# Reshaping a nanobody against a DNA repair methyltransferase

A glutamate juts from a helix of methylated-DNA--[protein]-cysteine S-methyltransferase from Rikenellaceae, an acidic side chain with arginines on either side. This helix and its neighbouring loops form the site for a nanobody (VHH). Every structure and binding effect described here is predicted by computation, not measured.

Target sequence, possibly a single domain: MEIRYTTDRLSVRCVEYDFVQTAFGEMLTAWCCERERELCFATFTTYLGREAAFAELRALFASATMKKIDSKEDIITTPPQRILLAGTQFRLDVWRALLSIERGRTTTYAALAAIAGHPTAVRAVATSVGRNPISVIVPCHRIVPAAGGIGNYHSGAEIKRRLLEWEAR

Starting nanobody: EVQLQESGGGLVQAGGSLRLSCAASGRTDDIVIMGWFRQAPGKEREFVAEIGLYTGRTYYADSVKGRFTISRDNAKNTVYLQMNSLKPEDTAVYYCAAKLISSLRQYYWGQGTQVTVSS

Predicted complex (target, then binder):
Amino acid sequence: MEIRYTTDRLSVRCVEYDFVQTAFGEMLTAWCCERERELCFATFTTYLGREAAFAELRALFASATMKKIDSKEDIITTPPQRILLAGTQFRLDVWRALLSIERGRTTTYAALAAIAGHPTAVRAVATSVGRNPISVIVPCHRIVPAAGGIGNYHSGAEIKRRLLEWEAR
Amino acid sequence: EVQLQESGGGLVQAGGSLRLSCAASGRTDDIVIMGWFRQAPGKEREFVAEIGLYTGRTYYADSVKGRFTISRDNAKNTVYLQMNSLKPEDTAVYYCAAKLISSLRQYYWGQGTQVTVSS
């Protein structure tokens, strides 16, 4: 999987999107369409609903034309060849660190902060984890509290539990 | 820490049945999957069955499909292995196993319970 990082999210001018059923629920998925096809946004709609999910997409790519397409592609079972991560350098550091956490492993926010190069900024790291633009592919569900338990997940704790159980196999 | 305690092992004649139990204690909210492995003398530990504690989804080794059933009681933090139509080849020490949210690739093991199936 190829990963492109940018701090210039306003350079994204065209996004194609659809609401796609996956094994873990419906997702809003979006693809940058100016270059090679790159997944740039994915979030579950089960907890937040379609309108809130779309509002997050629009806020992320405020300069982009949004084109609805008819897509049946489940990114969880058929991972994308290319992704685009757009955000501040601090957020990119955090999301890059998330990508280093392998399937079948978990870690804590403090350990993630150290991997990201920001060991004293654990609270800001946790905020950036919650702002993950590409659910599952960027594995924020693999971050759990040091005290134990499942912790929080942007799309709801139930989806996080199911993802972690599936990855434990 | 999580502790696993097996019970229900014993001696049974071929064609008979046994029910194993595994009670989990300690940090049981961290358990994601529970299951059973077995080890015959001189052989490697092999997978028997597992159940996901969130979804209840079950998986079985081919050698036990249709004869063994894994189930759970989450309120008691306990899983069961119902073993029917037992064969001498099922003779082994049966180990309860768990995967924790903090370490999804590692199994935590119980002490084991002996199952002996005689002809």

Numbering is sequential along each chain, with no antibody scheme. The nanobody's CDR2 meets that glutamate, Glu165, along with target Arg161 and Arg169. CDR1 reaches the target loop around Gly149, while CDR3 covers a hydrophobic patch and the target loop from Glu102 to Thr106.

Substitutions always refer to the nanobody. Each mutant is built on and compared with the reference, the best design so far, which is initially the starting nanobody.

## Tyr54Arg

Tyr54Arg sharply reduces predicted binding. In the reference, Tyr54 rests against target Arg161 and Glu165, and its backbone hydrogen-bonds to Glu165. The mutant has no reliable pose, so its contacts cannot be read. Repulsion from Arg161 is a plausible cause.

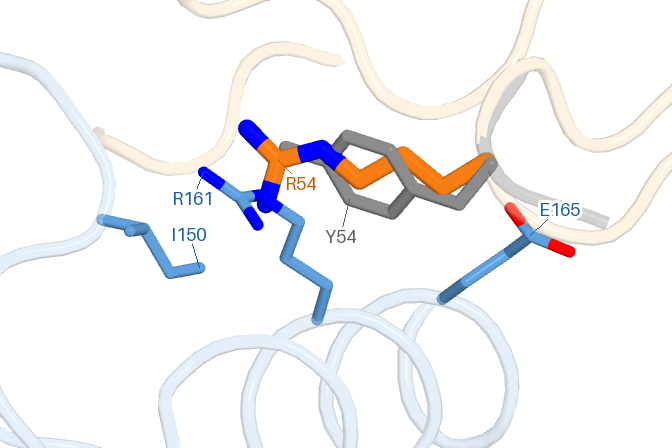
Tyr54Arg overlaid on the reference pose near target Ile150, Arg161 and Glu165, with the old side chain gray, the new one orange and target residues blue. In every panel, a dashed line is a polar contact in that particular model; only those that persist from model to model count as bonds in the text.

## Tyr54Ile, Leu104Asn and Arg105His

With Tyr54Ile, Leu104Asn and Arg105His, predicted binding is essentially unchanged, and the reference stays. Ile54 keeps the tyrosine's contacts and adds target Arg162. Asn104 exchanges packing on target Gly104, Thr106 and Ala168 for a hydrogen bond and contact with target Arg105. His105 gives up a salt bridge to target Glu102 but bonds to the backbone of target Ala168. Nanobody Ile101 also loses some contacts, so gains and losses may cancel.

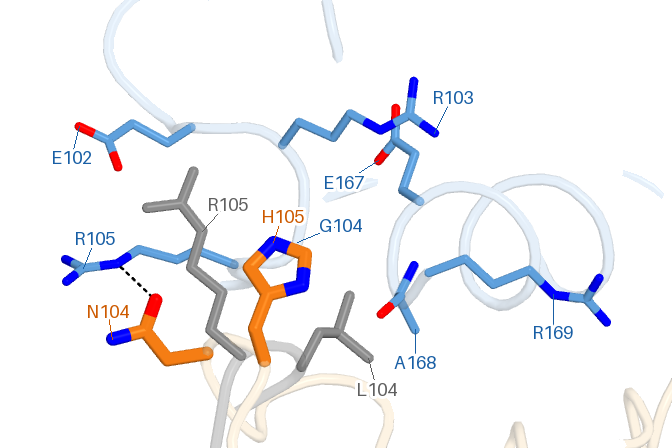
Arg105His and Leu104Asn beside target Glu102 to Arg105 and Glu167 to Arg169.

## Gly52Phe, Tyr59Asn and Ile101Phe

The mutant combining Gly52Phe, Tyr59Asn and Ile101Phe scores far below the reference. Gly52 originally grazes target Glu165, Tyr59 lies against target Arg169, and Ile101 nestles among target Val144, Ile150 and Leu164. No dependable pose emerges. Either new ring could crowd the interface, but the effects cannot be separated.

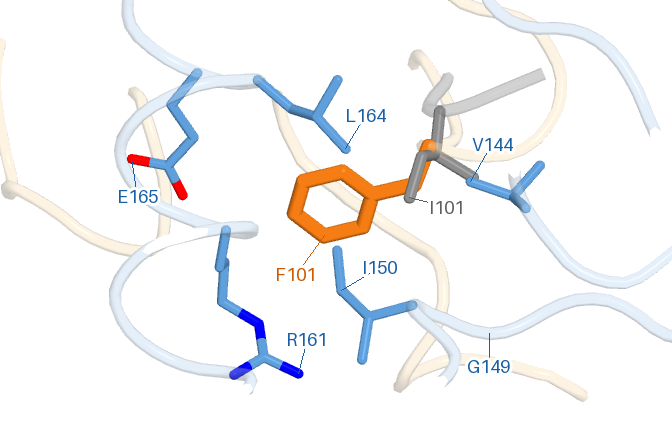
Ile101Phe among target Val144, Gly149, Ile150, Arg161, Leu164 and Glu165.

## Gly52Arg

Gly52Arg alone greatly reduces predicted binding and leaves the pose uncertain. Although target Glu165 offers an opposite charge nearby, there may be no room for a side chain here. Glycine also permits backbone angles that other residues resist.

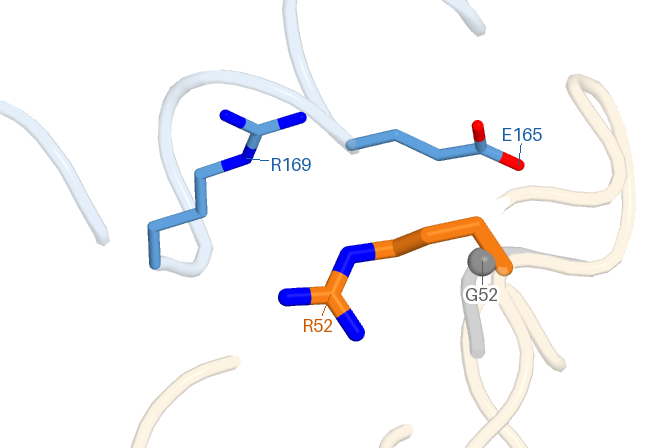
Gly52Arg near target Glu165 and Arg169.

## Thr55Tyr, Ile101Asn and Arg105Tyr

Together, Thr55Tyr, Ile101Asn and Arg105Tyr score far below the reference, with no trustworthy pose. They remove the threonine hydroxyl that bonds to target Glu165, put a polar amide at the hydrophobic patch, and take away the charge paired with target Glu102. Any of these could contribute.

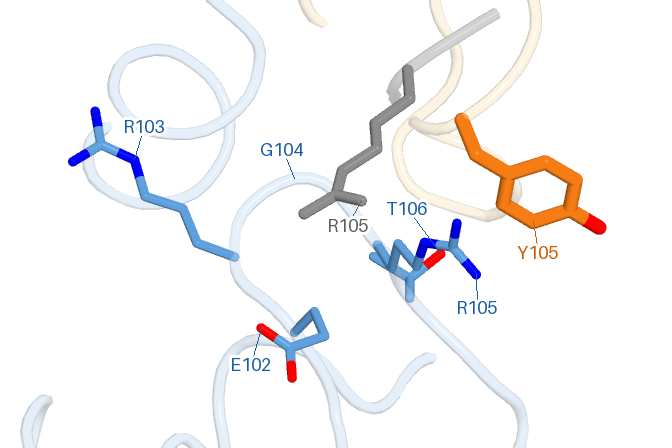
Arg105Tyr beside the target loop from Glu102 to Thr106.

## Arg27Ile, Asp30Asn and Tyr54Lys

Predicted binding falls steeply with Arg27Ile, Asp30Asn and Tyr54Lys. In the reference, Arg27 only brushes target Ala147 and Gly148, while Asp30 bonds to the backbone of target Gly149. The mutant cannot be placed with confidence. Lys54 again brings positive charge toward target Arg161, though the CDR1 substitutions may share the blame.

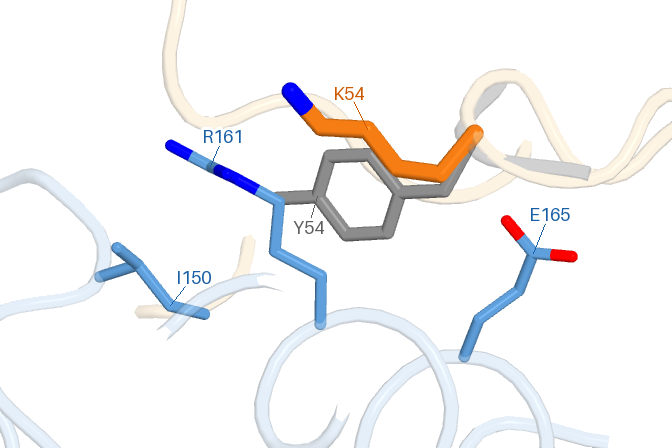
Tyr54Lys overlaid on the reference pose near target Ile150, Arg161 and Glu165.

## Glu50Tyr, Tyr54Ser and Tyr59Lys

Glu50Tyr, Tyr54Ser and Tyr59Lys improve predicted binding, and this mutant becomes the reference. Tyr50 packs against target Arg169 in place of a salt bridge, while Lys59 makes no lasting contact. Ser54 retains the backbone bond to target Glu165, suggesting that the ring is dispensable.

Elsewhere in the nanobody, the Asp29 backbone now bonds to target Arg161 and Thr55 to target Arg169, although Arg57 comes close to Arg169's like charge. The loops may settle more favorably, but no single substitution can take the credit.

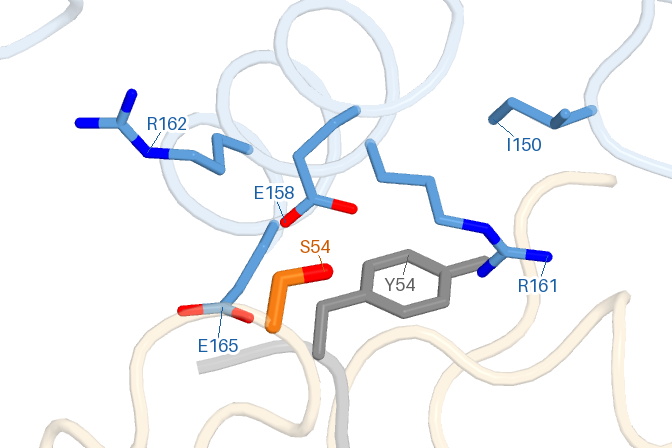
Tyr54Ser near target Ile150, Glu158, Arg161, Arg162 and Glu165.

## Val32Tyr, Ser54Gly and Ser103Thr

Val32Tyr, Ser54Gly and Ser103Thr put the mutant far below the new reference, without a credible pose. Val32 and the Ser54 backbone both meet target Glu165 in the reference, whereas Ser103 hardly reaches target Thr106. Tyrosine might crowd the helix, or glycine might loosen CDR2.

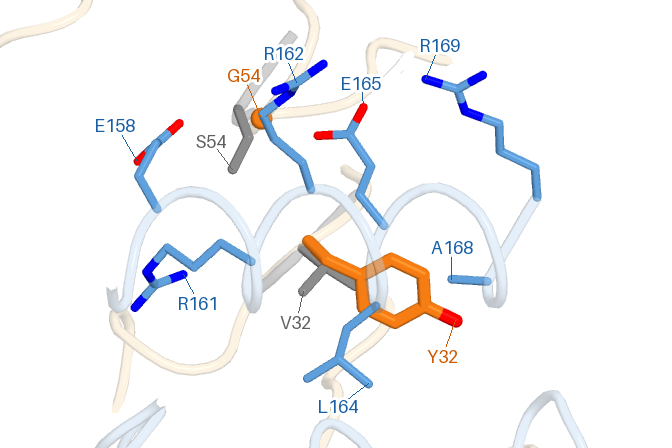
Val32Tyr and Ser54Gly overlaid on the reference pose along the target stretch from Glu158 to Arg169.

## Gly52Asp

Predicted binding is severely reduced by Gly52Asp, and the pose is again unresolved. Aspartate could repel target Glu165, but arginine fares badly here too. Limited space or backbone strain would explain both results better than charge does.

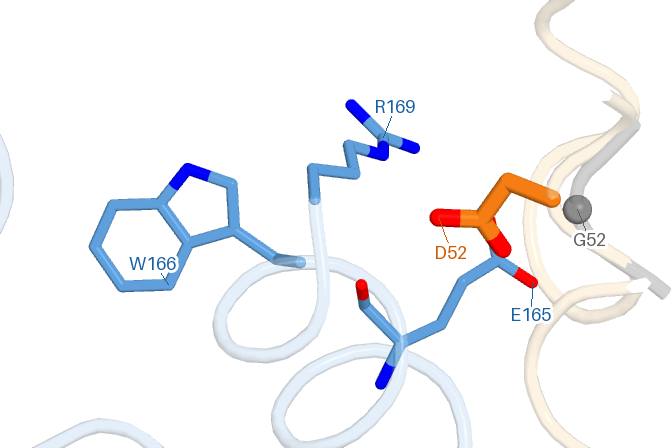
Gly52Asp overlaid on the reference pose near target Glu165, Trp166 and Arg169.

## Tyr50Asp

Tyr50Asp scores above the reference and is carried forward. Aspartate replaces the ring's packing with a salt bridge to target Arg169. Nanobody Arg57 sheds its packing and like-charge encounter with Arg169 and bonds to it through its backbone instead, while Thr55 loses its bond to that residue.

As a lone substitution, this suggests that Arg169 prefers an acidic partner to an aromatic one. The original glutamate also forms the bridge, and the two acids are not compared in isolation.

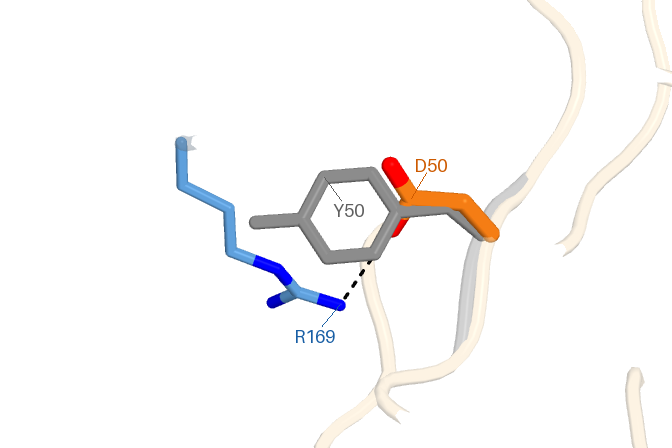
Tyr50Asp beside target Arg169.

## Asp30Glu, Asp50Trp and Leu53Ser

With Asp30Glu, Asp50Trp and Leu53Ser, predicted binding is greatly reduced. Glu30 keeps the bond to target Gly149 and adds packing, and Ser53 preserves a backbone bond to target Glu165. Trp50, however, replaces the salt bridge to target Arg169 with packing, and nanobody Arg57 again approaches that positive charge. This fits a preference for acid at position 50, though other changes, including Arg27 losing a bond to target Ala147, may matter.

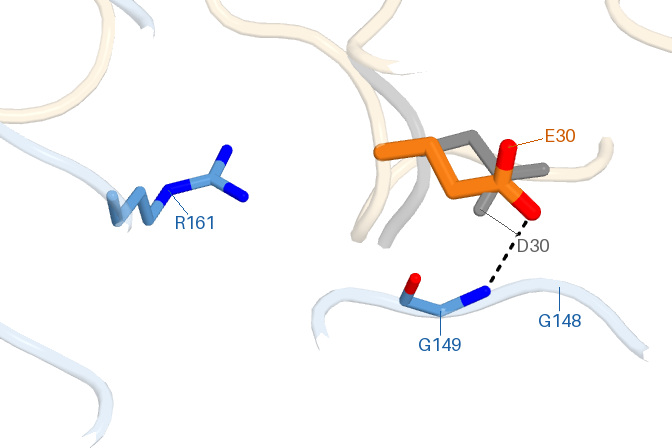
Asp30Glu near target Gly148, Gly149 and Arg161.

## Arg27Lys, Asp30Tyr and Leu53Ile

Arg27Lys, Asp30Tyr and Leu53Ile score below the reference. Lys27 loses arginine's hydrogen bond to the target Ala147 backbone. Tyr30 bonds there instead and lies on target Gly148 and Gly149, but gives up aspartate's bond to Gly149. Ile53 still bonds to target Glu165, so the visible losses lie in CDR1.

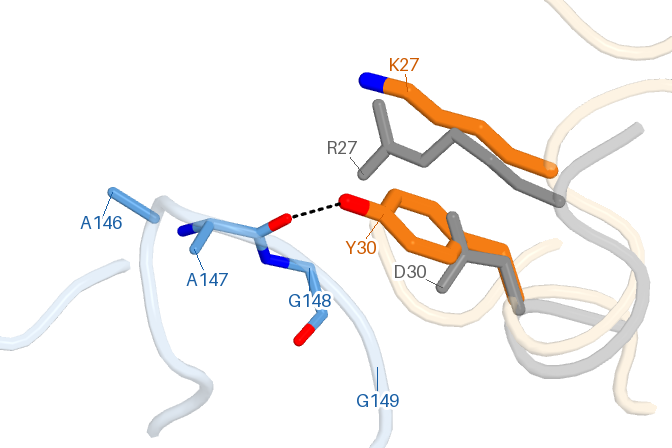
Asp30Tyr and Arg27Lys beside the target loop from Ala146 to Gly149.

## Asp29Asn, Ser102Arg and Ser103Lys

The combination of Asp29Asn, Ser102Arg and Ser103Lys reduces predicted binding. Asn29 keeps the backbone bond to target Arg161. Both serines only skim target Thr106; Lys103 finds no stable partner, while Arg102 reaches the backbone of target Pro145, Gly148 and Gly149. Meanwhile, nanobody Leu104 loses its packing on target Thr106 and Leu164. The new hydrogen bonds may not repay that loss.

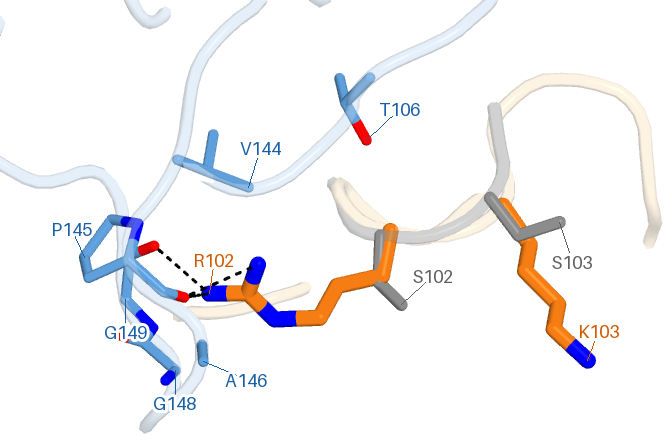
Ser102Arg and Ser103Lys near target Thr106, Val144 to Ala146, Gly148 and Gly149.

## Gly52Lys

Gly52Lys scores far below the reference and yields no convincing pose. Glycine here lightly contacts target Glu165 and Arg169. Even flexible lysine is not accommodated, which supports the inference that this position needs glycine's small size or backbone freedom.

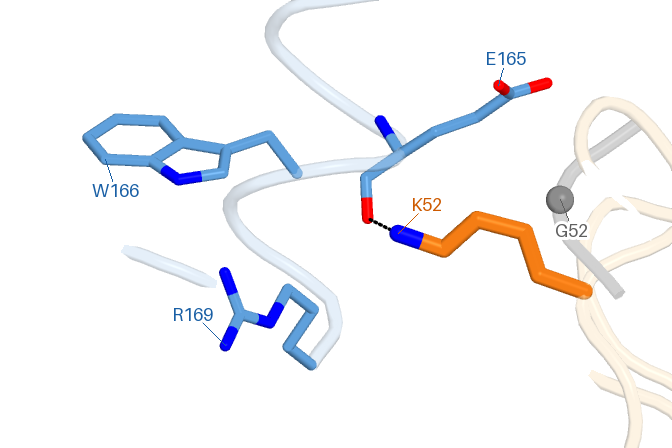
Gly52Lys near target Glu165, Trp166 and Arg169.

## Thr55Glu, Ile101Leu and Gln106Lys

Predicted binding is reduced with Thr55Glu, Ile101Leu and Gln106Lys. Glu55 gains a salt bridge to target Arg162 but loses threonine's side-chain bond and packing with target Glu165. Leu101 still contacts target Thr106 and Ile150, while trading Val144 for Gly149 and Leu164. Nanobody position 106 has no steady contact either way. The weaker hold on Glu165, which nanobody Ile33 also leaves, is one possible cause.

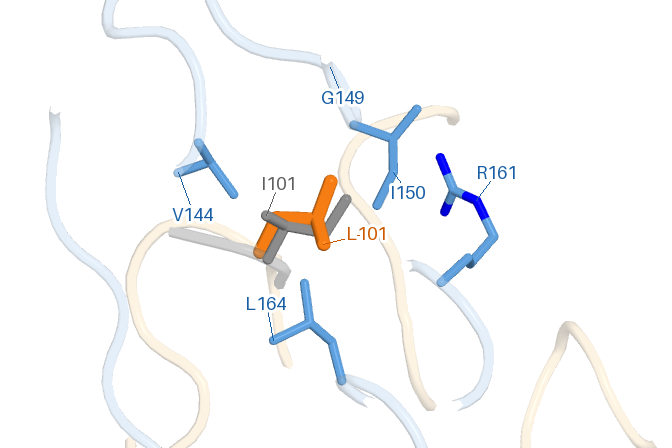
Ile101Leu among target Val144, Gly149, Ile150, Arg161 and Leu164.

## Thr55Leu

On its own, Thr55Leu reduces predicted binding. Leucine keeps the backbone bond and packing with target Glu165 and extends to target Phe24 and Arg162. It has no hydroxyl to donate to the glutamate, however, and the wider contact apparently does not compensate.

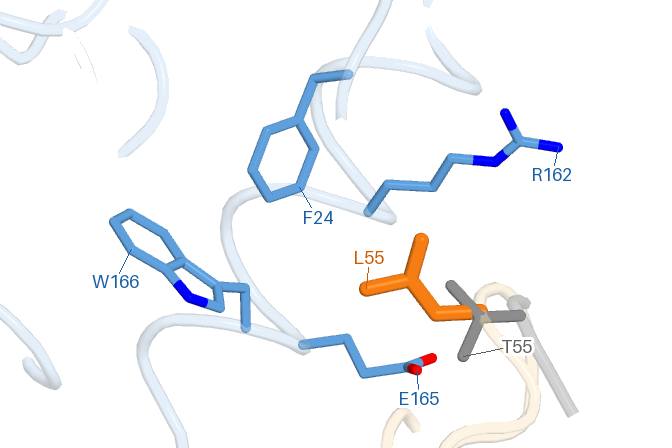
Thr55Leu near target Phe24, Arg162, Glu165 and Trp166.

## Arg105Ile

The Arg105Ile mutant scores below the reference. Isoleucine retains only the packing on target Gly104, losing the salt bridge to target Glu102 and the bond to the target Arg103 backbone. Relief from the like charge of target Arg105 and a new backbone bond from nanobody Ser102 to target Thr106 seem insufficient. Polar contacts probably matter here, and the earlier histidine mutant does supply an alternative one.

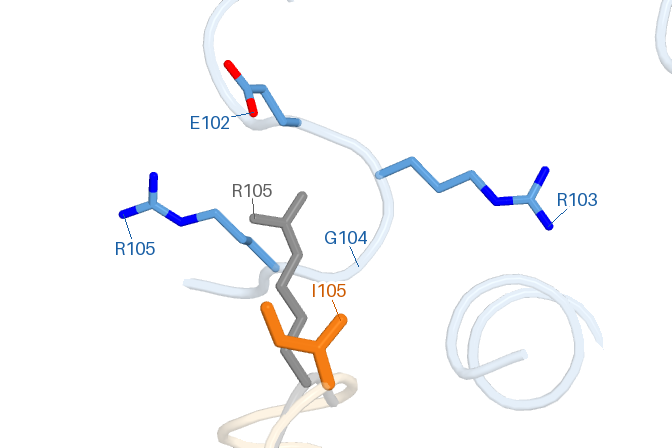
Arg105Ile beside target Glu102, Arg103, Gly104 and Arg105.

## Thr55His

Thr55His lowers predicted binding. Histidine packs against and hydrogen-bonds to target Arg162, and the nanobody's Ile31 backbone gains a bond to target Arg161. Yet position 55 now holds target Glu165 only through its backbone. As with leucine and glutamate, reaching Arg162 appears a poor exchange for threonine's hydroxyl bond.

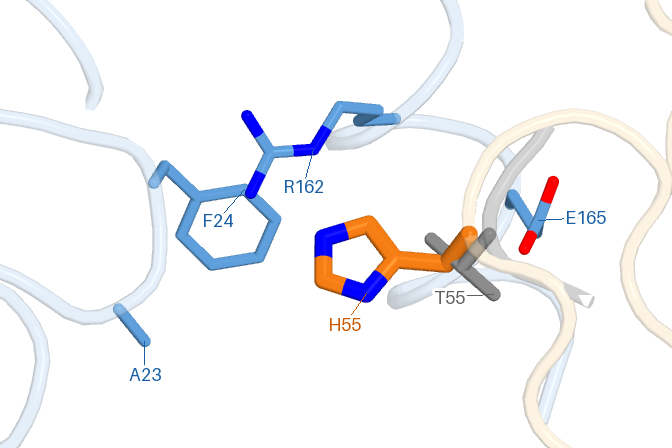
Thr55His near target Ala23, Phe24, Arg162 and Glu165.

## What the predictions favor

The best design is the Tyr50Asp mutant, which differs from the start by Glu50Asp, Tyr54Ser and Tyr59Lys. Its predicted binding is greatly improved over the starting nanobody, and its modelled interface is confident.

Final nanobody: EVQLQESGGGLVQAGGSLRLSCAASGRTDDIVIMGWFRQAPGKEREFVADIGLSTGRTKYADSVKGRFTISRDNAKNTVYLQMNSLKPEDTAVYYCAAKLISSLRQYYWGQGTQVTVSS

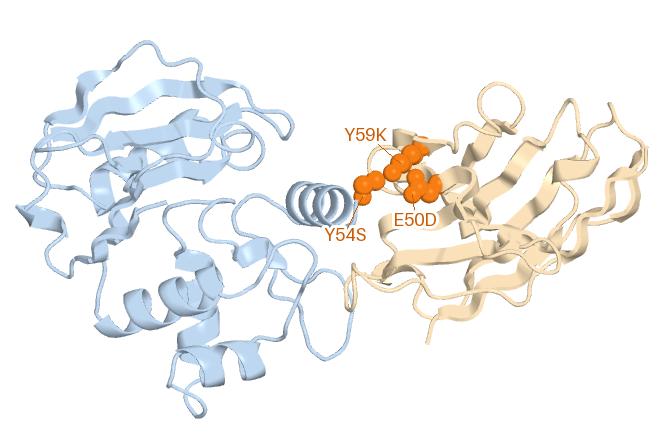
The final complex, with the target pale blue, the nanobody pale orange and side chains that differ from the start as orange spheres.

The predictions favor a compact CDR2 that surrounds target Glu165 with backbone hydrogen bonds from positions 53 to 55 and the hydroxyl of Thr55. They favor glycine at 52 and an acid at 50 to pair with target Arg169. At 54, serine serves well, and a positive charge is best avoided.

In CDR3, the favored design keeps hydrophobic Ile101 against target Val144 and Ile150, and Leu104 against target Leu164 and Ala168, although neither is tested alone. Arg105 supplies the charge for target Glu102, and Lys99 bonds to the target Ala168 backbone. In CDR1, Arg27 and Asp30 hold the backbone of target Ala147 and Gly149, again with support only from combined substitutions.

Above all, the predictions argue against adding a side chain at 52, or surrendering the polar contacts at 50, 55 and 105 in exchange for packing alone.